Side-chain changes in a minibinder against a LuxR-family regulatory protein

A helical phenylalanine, touched by two helices of the binder, marks the site on the target, a LuxR-family bacterial regulatory protein from Enterobacterales. Structures are modelled, and each change's effect on binding is computed rather than measured.

Target sequence: MKPFYINNLPAYYRLFPKLSKREIEILSMSCAGLDRNEIAIELNISVHTVNNHFNNAVTKYELKSLCKLKALFYFVINESRANSADGLSE

Starting 92-residue minibinder: NEEIELRRKMLEDIQKFISFLINFMRSSGFLIPDEKELRRKMYEHIKKRGLKIIRRGDSEYLYNNLMQLAKVISDLVEIGEEMSEEAKRAMQ

Co-folded model of the target and the binder:
Amino acid sequence: MKPFYINNLPAYYRLFPKLSKREIEILSMSCAGLDRNEIAIELNISVHTVNNHFNNAVTKYELKSLCKLKALFYFVINESRANSADGLSE
Amino acid sequence: NEEIELRRKMLEDIQKFISFLINFMRSSGFLIPDEKELRRKMYEHIKKRGLKIIRRGDSEYLYNNLMQLAKVISDLVEIGEEMSEEAKRAMQ
């Protein structure tokens, strides 16, 4: 398994200003297919802390599940890359 | 003719958006036995809410409308979740 690396955090903040750095990292890893245990190992934190980050992020966008938040996150990132509207396409 | 071309482009974008969500839900483990029916239900919902929400380009536009997009995505995912749960119950 290859560690997920975020190369352009400022572009992510522009698209998702409510999310913290940790929340962006965890969402990116989850969308790449890592489960909560794998994310916890990669970031050297507990699964409980991973779950808290997901719950906080879900609440920030008034969503009721991680699945819905991942759908939003993945769509916006892919749309941004397709349009080359920000630094994510770099 | 310009209005017709804009409507065709918008319809294409809506279908691409729906295809994205259906593919996302399948890869997330949802059981979708009738894709045509799911597309119909999702399209009807989008038509009701207004199609301008799904817009490309400007990062400031995406930021200003992100909460509306989140609500649309949430509603469409719920439609797909209902189909998946019905299908799972029918298999038991």

That phenylalanine, target F75, meets F17 and F20 of binder helix 2 and L69 of helix 4. Helix 4 also covers target Y61, A71 and L72, while target K68 and E79 form salt bridges with the binder. Every change is made in the binder, and each variant is compared with its parent, the best design so far.

Variant 1. G57S alters a loop glycine that grazes target N83. The change is predicted to be neutral and is not kept. Serine makes no lasting contact, which suggests that this position contributes little to the interface.

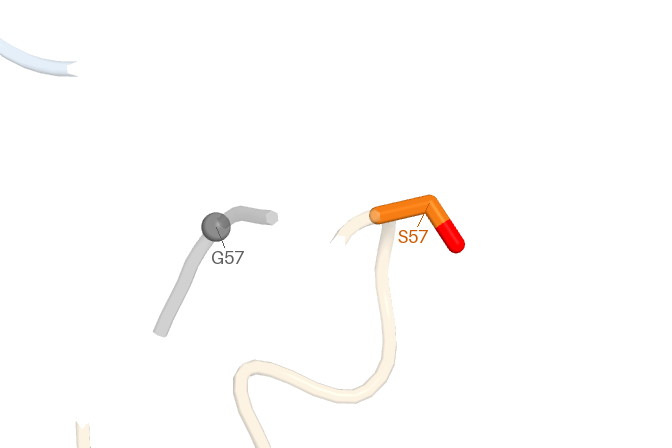
G57S, with the old binder overlaid on the new pose and no target residue near enough to draw; close-ups show old side chains in gray, new ones in orange and target residues in blue. The close-ups each come from a single predicted structure, whose polar contacts are dashed; the text counts only contacts that most of the models share.

Variant 2. R55W replaces a strand 2 arginine that has no stable contact with the target. Predicted binding is about the same, and the parent stays. Tryptophan rests against target F75 and E79, so added contact alone need not bring a gain.

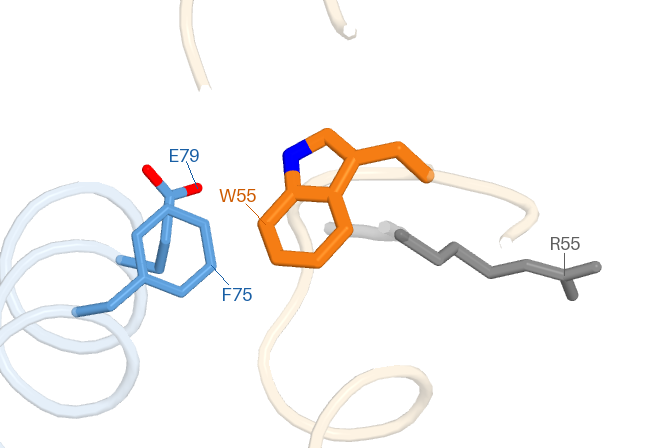
R55W with target F75 and E79.

Variant 3. F17V shortens a residue lying against target F75, and I73K puts lysine where isoleucine meets target A71 and L72. The variant is expected to be a far weaker binder and is dropped. It cannot be placed reliably on the target. A charge on a nonpolar patch and lost packing are both plausible causes, but the pair does not separate them.

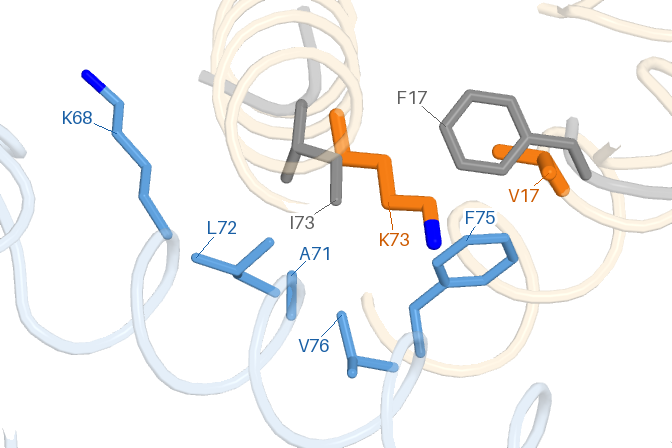
F17V and I73K, overlaid on the parent's pose, with target K68, A71, L72, F75 and V76.

Variant 4. R56E reverses the charge of an arginine paired with target E79, and Y63D replaces a tyrosine resting on target P17. Together they are predicted to be neutral, and neither is retained. The salt bridge disappears and aspartate only brushes P17, so both original contacts appear dispensable.

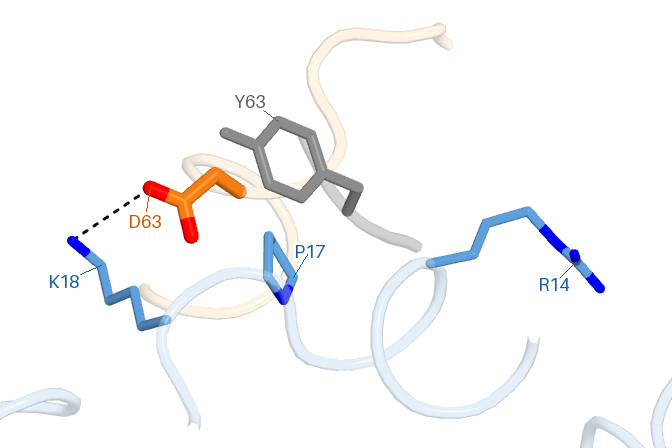
Y63D with target R14, P17 and K18.

Variant 5. F17Y adds a hydroxyl to the helix 2 ring that contacts target F75. This is predicted to impair binding severely, and the parent stands. No dependable bound arrangement emerges. The hydroxyl may be crowded, or buried without a hydrogen-bond partner.

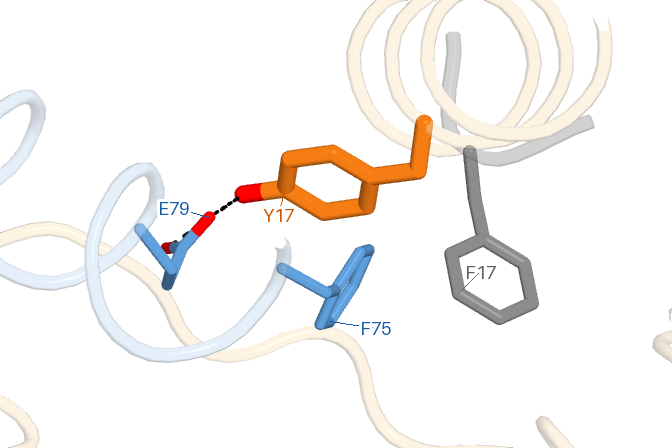
F17Y with target F75 and E79.

Variant 6. R56H replaces the arginine bridged to target E79, while L62F enlarges a strand 3 leucine with no persistent target contact. Predicted binding is essentially unchanged, so neither is kept. Histidine skims target E79 and N83, and phenylalanine reaches target F75. As in variant 2, another ring against F75 brings no evident benefit.

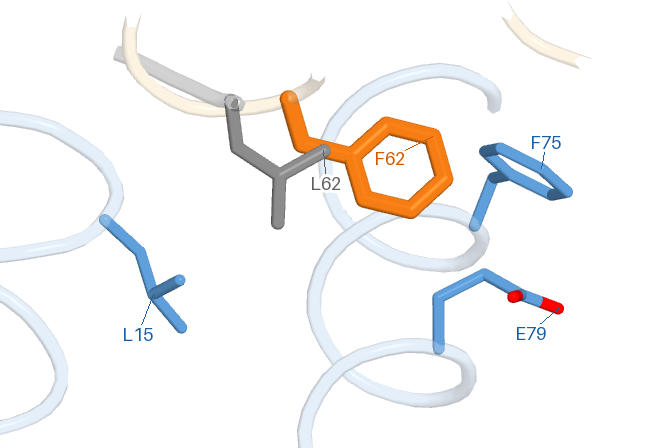
L62F with target L15, F75 and E79.

Variant 7. S74Y exchanges a helix 4 serine lying against target K68 for tyrosine. The result is a much poorer predicted binder and is set aside. Its position on the target is uncertain; a large, rigid ring probably fits badly in the space beside K68.

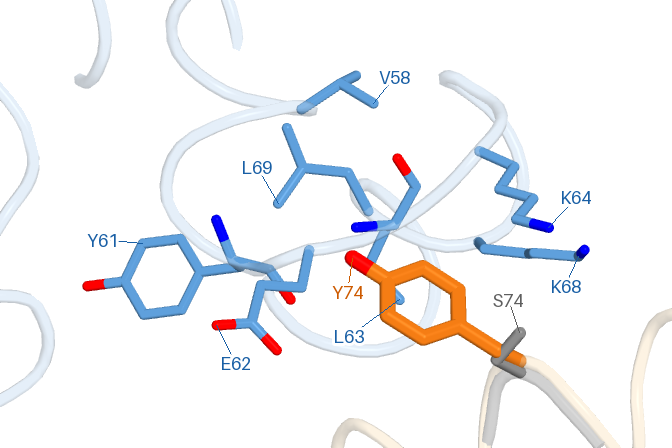
S74Y, overlaid on the parent's pose, with target residues including L63, K64 and K68.

Variant 8. S28E places glutamate in helix 2, where serine makes no consistent target contact. The change is predicted to improve binding, and this variant becomes the parent. Glutamate forms a salt bridge with target K70. Elsewhere, binder F24 gains contact with target C67, and binder E81 pairs with target K68. An acid likely suits this lysine-rich edge of the site.

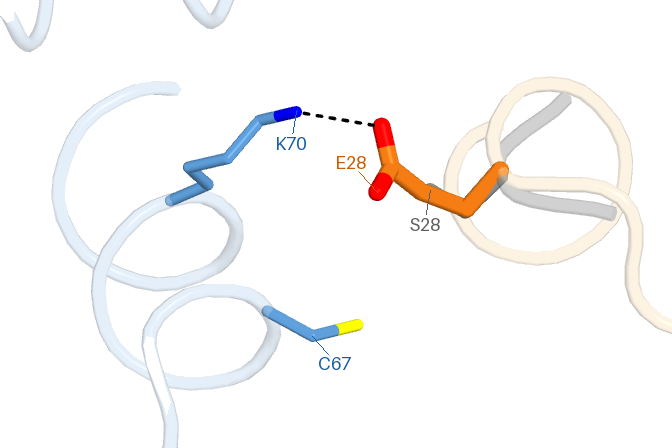
S28E with target C67 and K70.

Variant 9. S59L replaces a strand 3 serine in glancing contact with target S80 and N83. It is predicted to be strongly deleterious and is discarded. No credible complex is obtained, and the serine's faint contacts do not explain so large an effect.

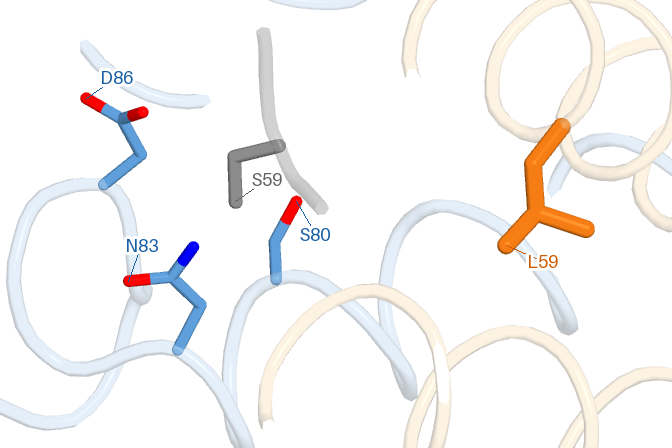
S59L, overlaid on the parent's pose, with target S80, N83 and D86.

Variant 10. S59E changes the same serine, near target S80 and N83, to glutamate. Predicted binding holds level, and serine stays. Glutamate pairs with target R14 and touches target L15 without a net gain. Set beside variant 9, this suggests that the position accepts a larger side chain more readily if it is polar.

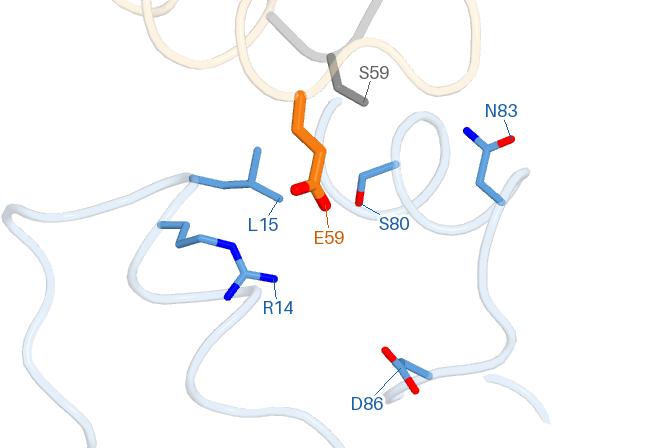
S59E with target R14, L15, S80, N83 and D86.

Variant 11. A70V enlarges a helix 4 alanine that sits against target L72. The change is predicted to diminish binding greatly and is not adopted. Valine reaches target L63 as well as L72, but binder L66 loses target F16 and Y61, and binder M67 also loses Y61. Binder E12 now touches target F75 and approaches the like-charged target E79. The branched side chain may wedge helix 4 out of place.

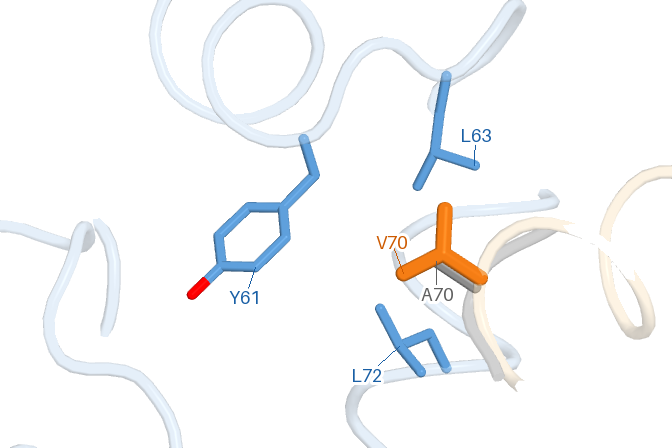
A70V with target Y61, L63 and L72.

Variant 12. F24I removes a helix 2 ring spanning target C67, K70 and A71. This variant is expected to be a much weaker binder, so phenylalanine remains. Isoleucine touches target A71 and Y74. Binder S74 gains a hydrogen bond to target K68, but binder F20, I73 and E81 lose target N78, F75 and K68, respectively. A shorter, branched residue apparently alters how both helices sit.

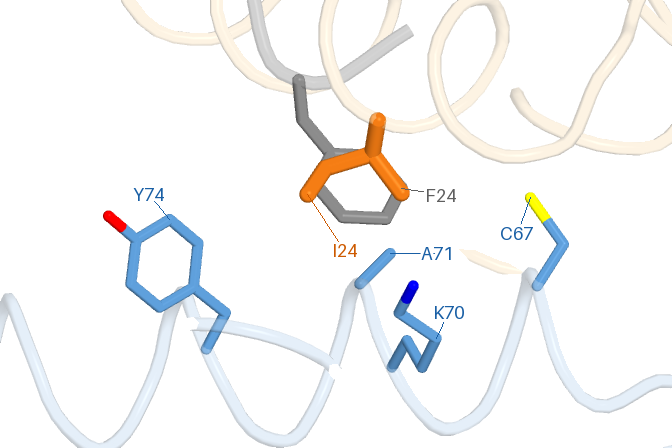
F24I with target C67, K70, A71 and Y74.

Variant 13. S74E substitutes glutamate for the serine against target K68. It is predicted to boost binding and joins S28E in the parent. Glutamate lies along target L63, K64 and K68 and hydrogen-bonds to the K64 backbone. Unlike tyrosine, a flexible acid can probably follow this loop while complementing the nearby lysines.

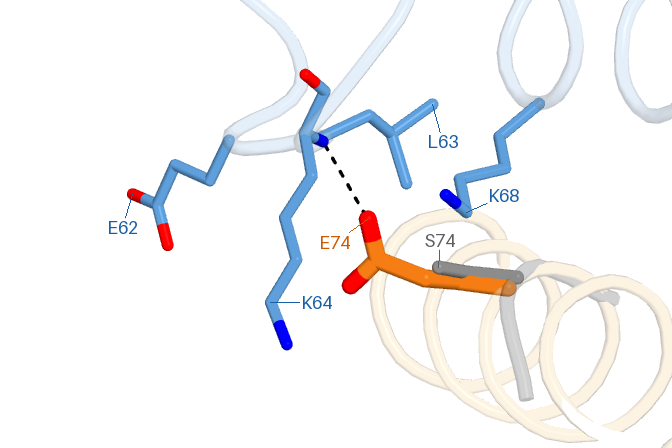
S74E with target E62, L63, K64 and K68.

Variant 14. L21K replaces a helix 2 leucine that only grazes target A71. Predicted binding falls sharply, and the change is rejected. The model finds no reliable placement. So slight a contact explains little, though lysine might disturb the binder's own hydrophobic packing.

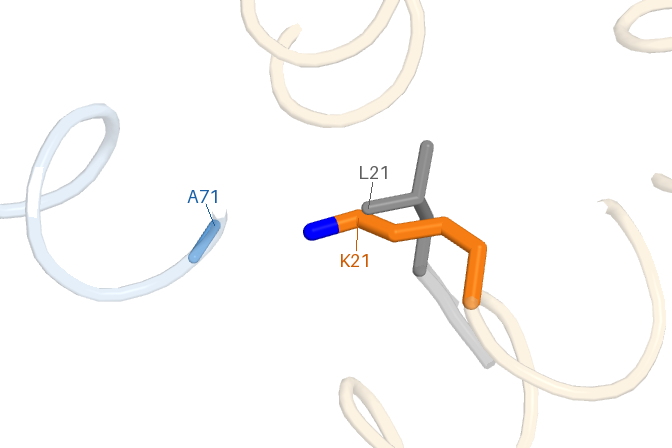
L21K with target A71.

Variant 15. F24M puts methionine in place of the ring on target C67, K70 and A71. The variant is a far poorer predicted binder and is not kept. Methionine touches the same residues, yet binder F20 loses target F75 and N78, and binder F30 loses target C67. Together with variant 12, this suggests that the ring's shape supports neighboring contacts in a way hydrophobicity alone does not.

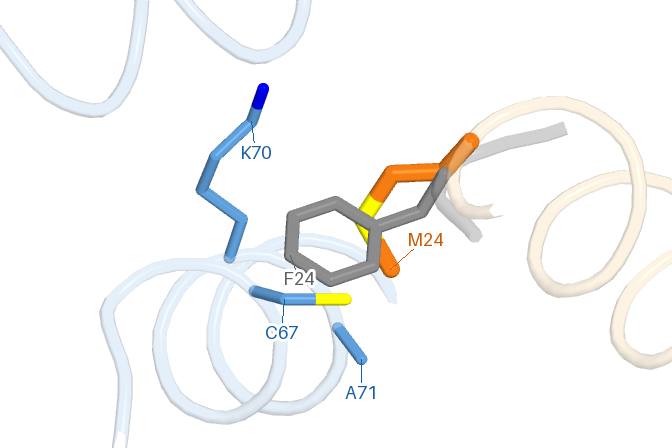
F24M, with the old binder overlaid on the new pose, beside target C67, K70 and A71.

Variant 16. E12I replaces a strand 1 glutamate lacking stable target contact, and F17L replaces the ring against target F75. The pair is predicted to be beneficial, and both changes pass into the parent. Isoleucine and leucine each contact F75. In helix 1, binder E2 and E5 reach target P17, and E2 pairs with target K18, while binder F20 and Y63 lose target N78 and P17, respectively. Aliphatic side chains may enclose F75 well, but neither change can be credited alone.

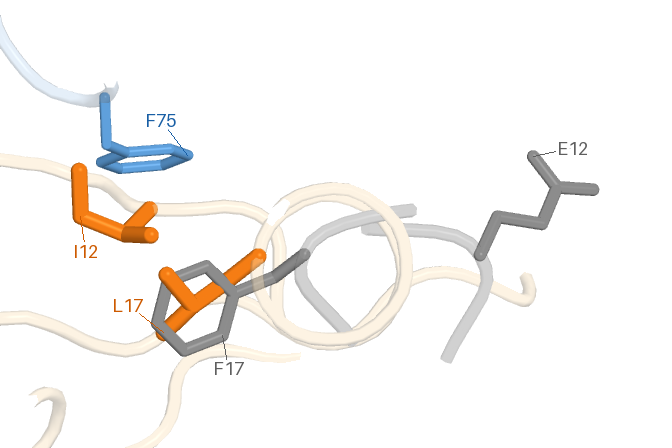
E12I and F17L with target F75.

Variant 17. E28R reverses the charge paired with target K70, and L69Y replaces a helix 4 leucine against target L72 and F75. The combination is predicted to impair binding, and the parent is retained. Arginine finds no lasting partner, tyrosine merely brushes L72, and binder F24 loses target C67. The broken salt bridge, poorer packing or both could be responsible.

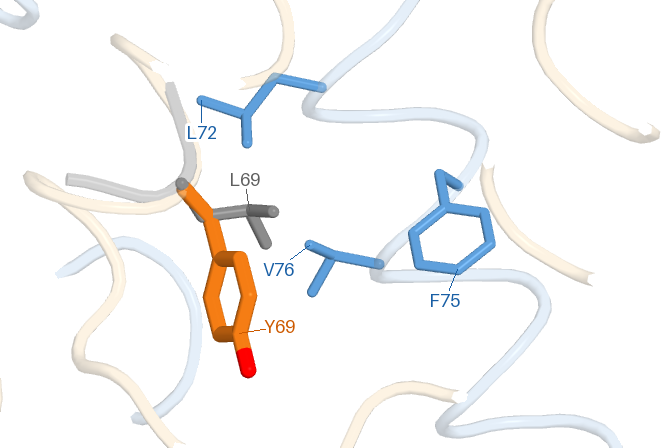
L69Y with target L72, F75 and V76.

The best design is variant 16, which carries E12I, F17L, S28E and S74E. It is expected to be a far stronger binder than the starting design, and its interface is modelled with confidence.

Final sequence: NEEIELRRKMLIDIQKLISFLINFMRSEGFLIPDEKELRRKMYEHIKKRGLKIIRRGDSEYLYNNLMQLAKVIEDLVEIGEEMSEEAKRAMQ

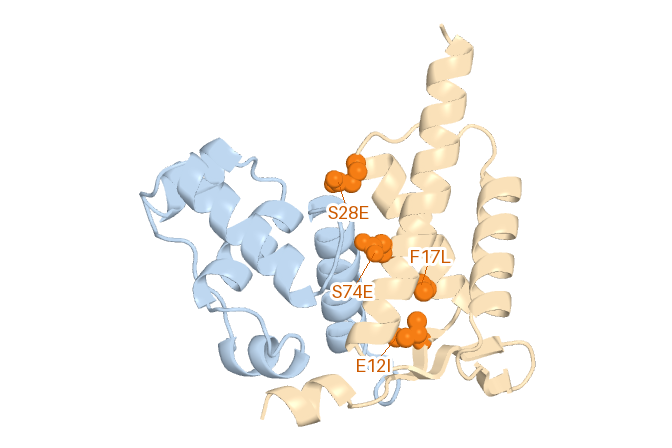
The final complex, with the target in pale blue, the binder in pale orange and side chains that differ from the start as orange spheres.

The predictions favor a closely fitted nonpolar center. Binder I12, L17, F20 and L69 surround target F75, while binder L66, A70 and I73 cover target L72 and its neighbors. Binder position 24 does best with phenylalanine across target C67, K70 and A71, and position 70 with a small alanine. At the basic rim the predictions favor acids, notably binder E28 beside target K70 and binder E74 beside target K64 and K68, with binder E78 and E81 adding salt bridges nearby.

They disfavor tyrosine at binder positions 17 and 74, lysine at 21, isoleucine or methionine at 24, leucine at 59 and valine at 70. Valine at 17, arginine at 28, tyrosine at 69 and lysine at 73 are also suspect, although each appears only in a pair. The changes tried at binder positions 55 to 57, 62 and 63 make little predicted difference, even when they add or remove contacts.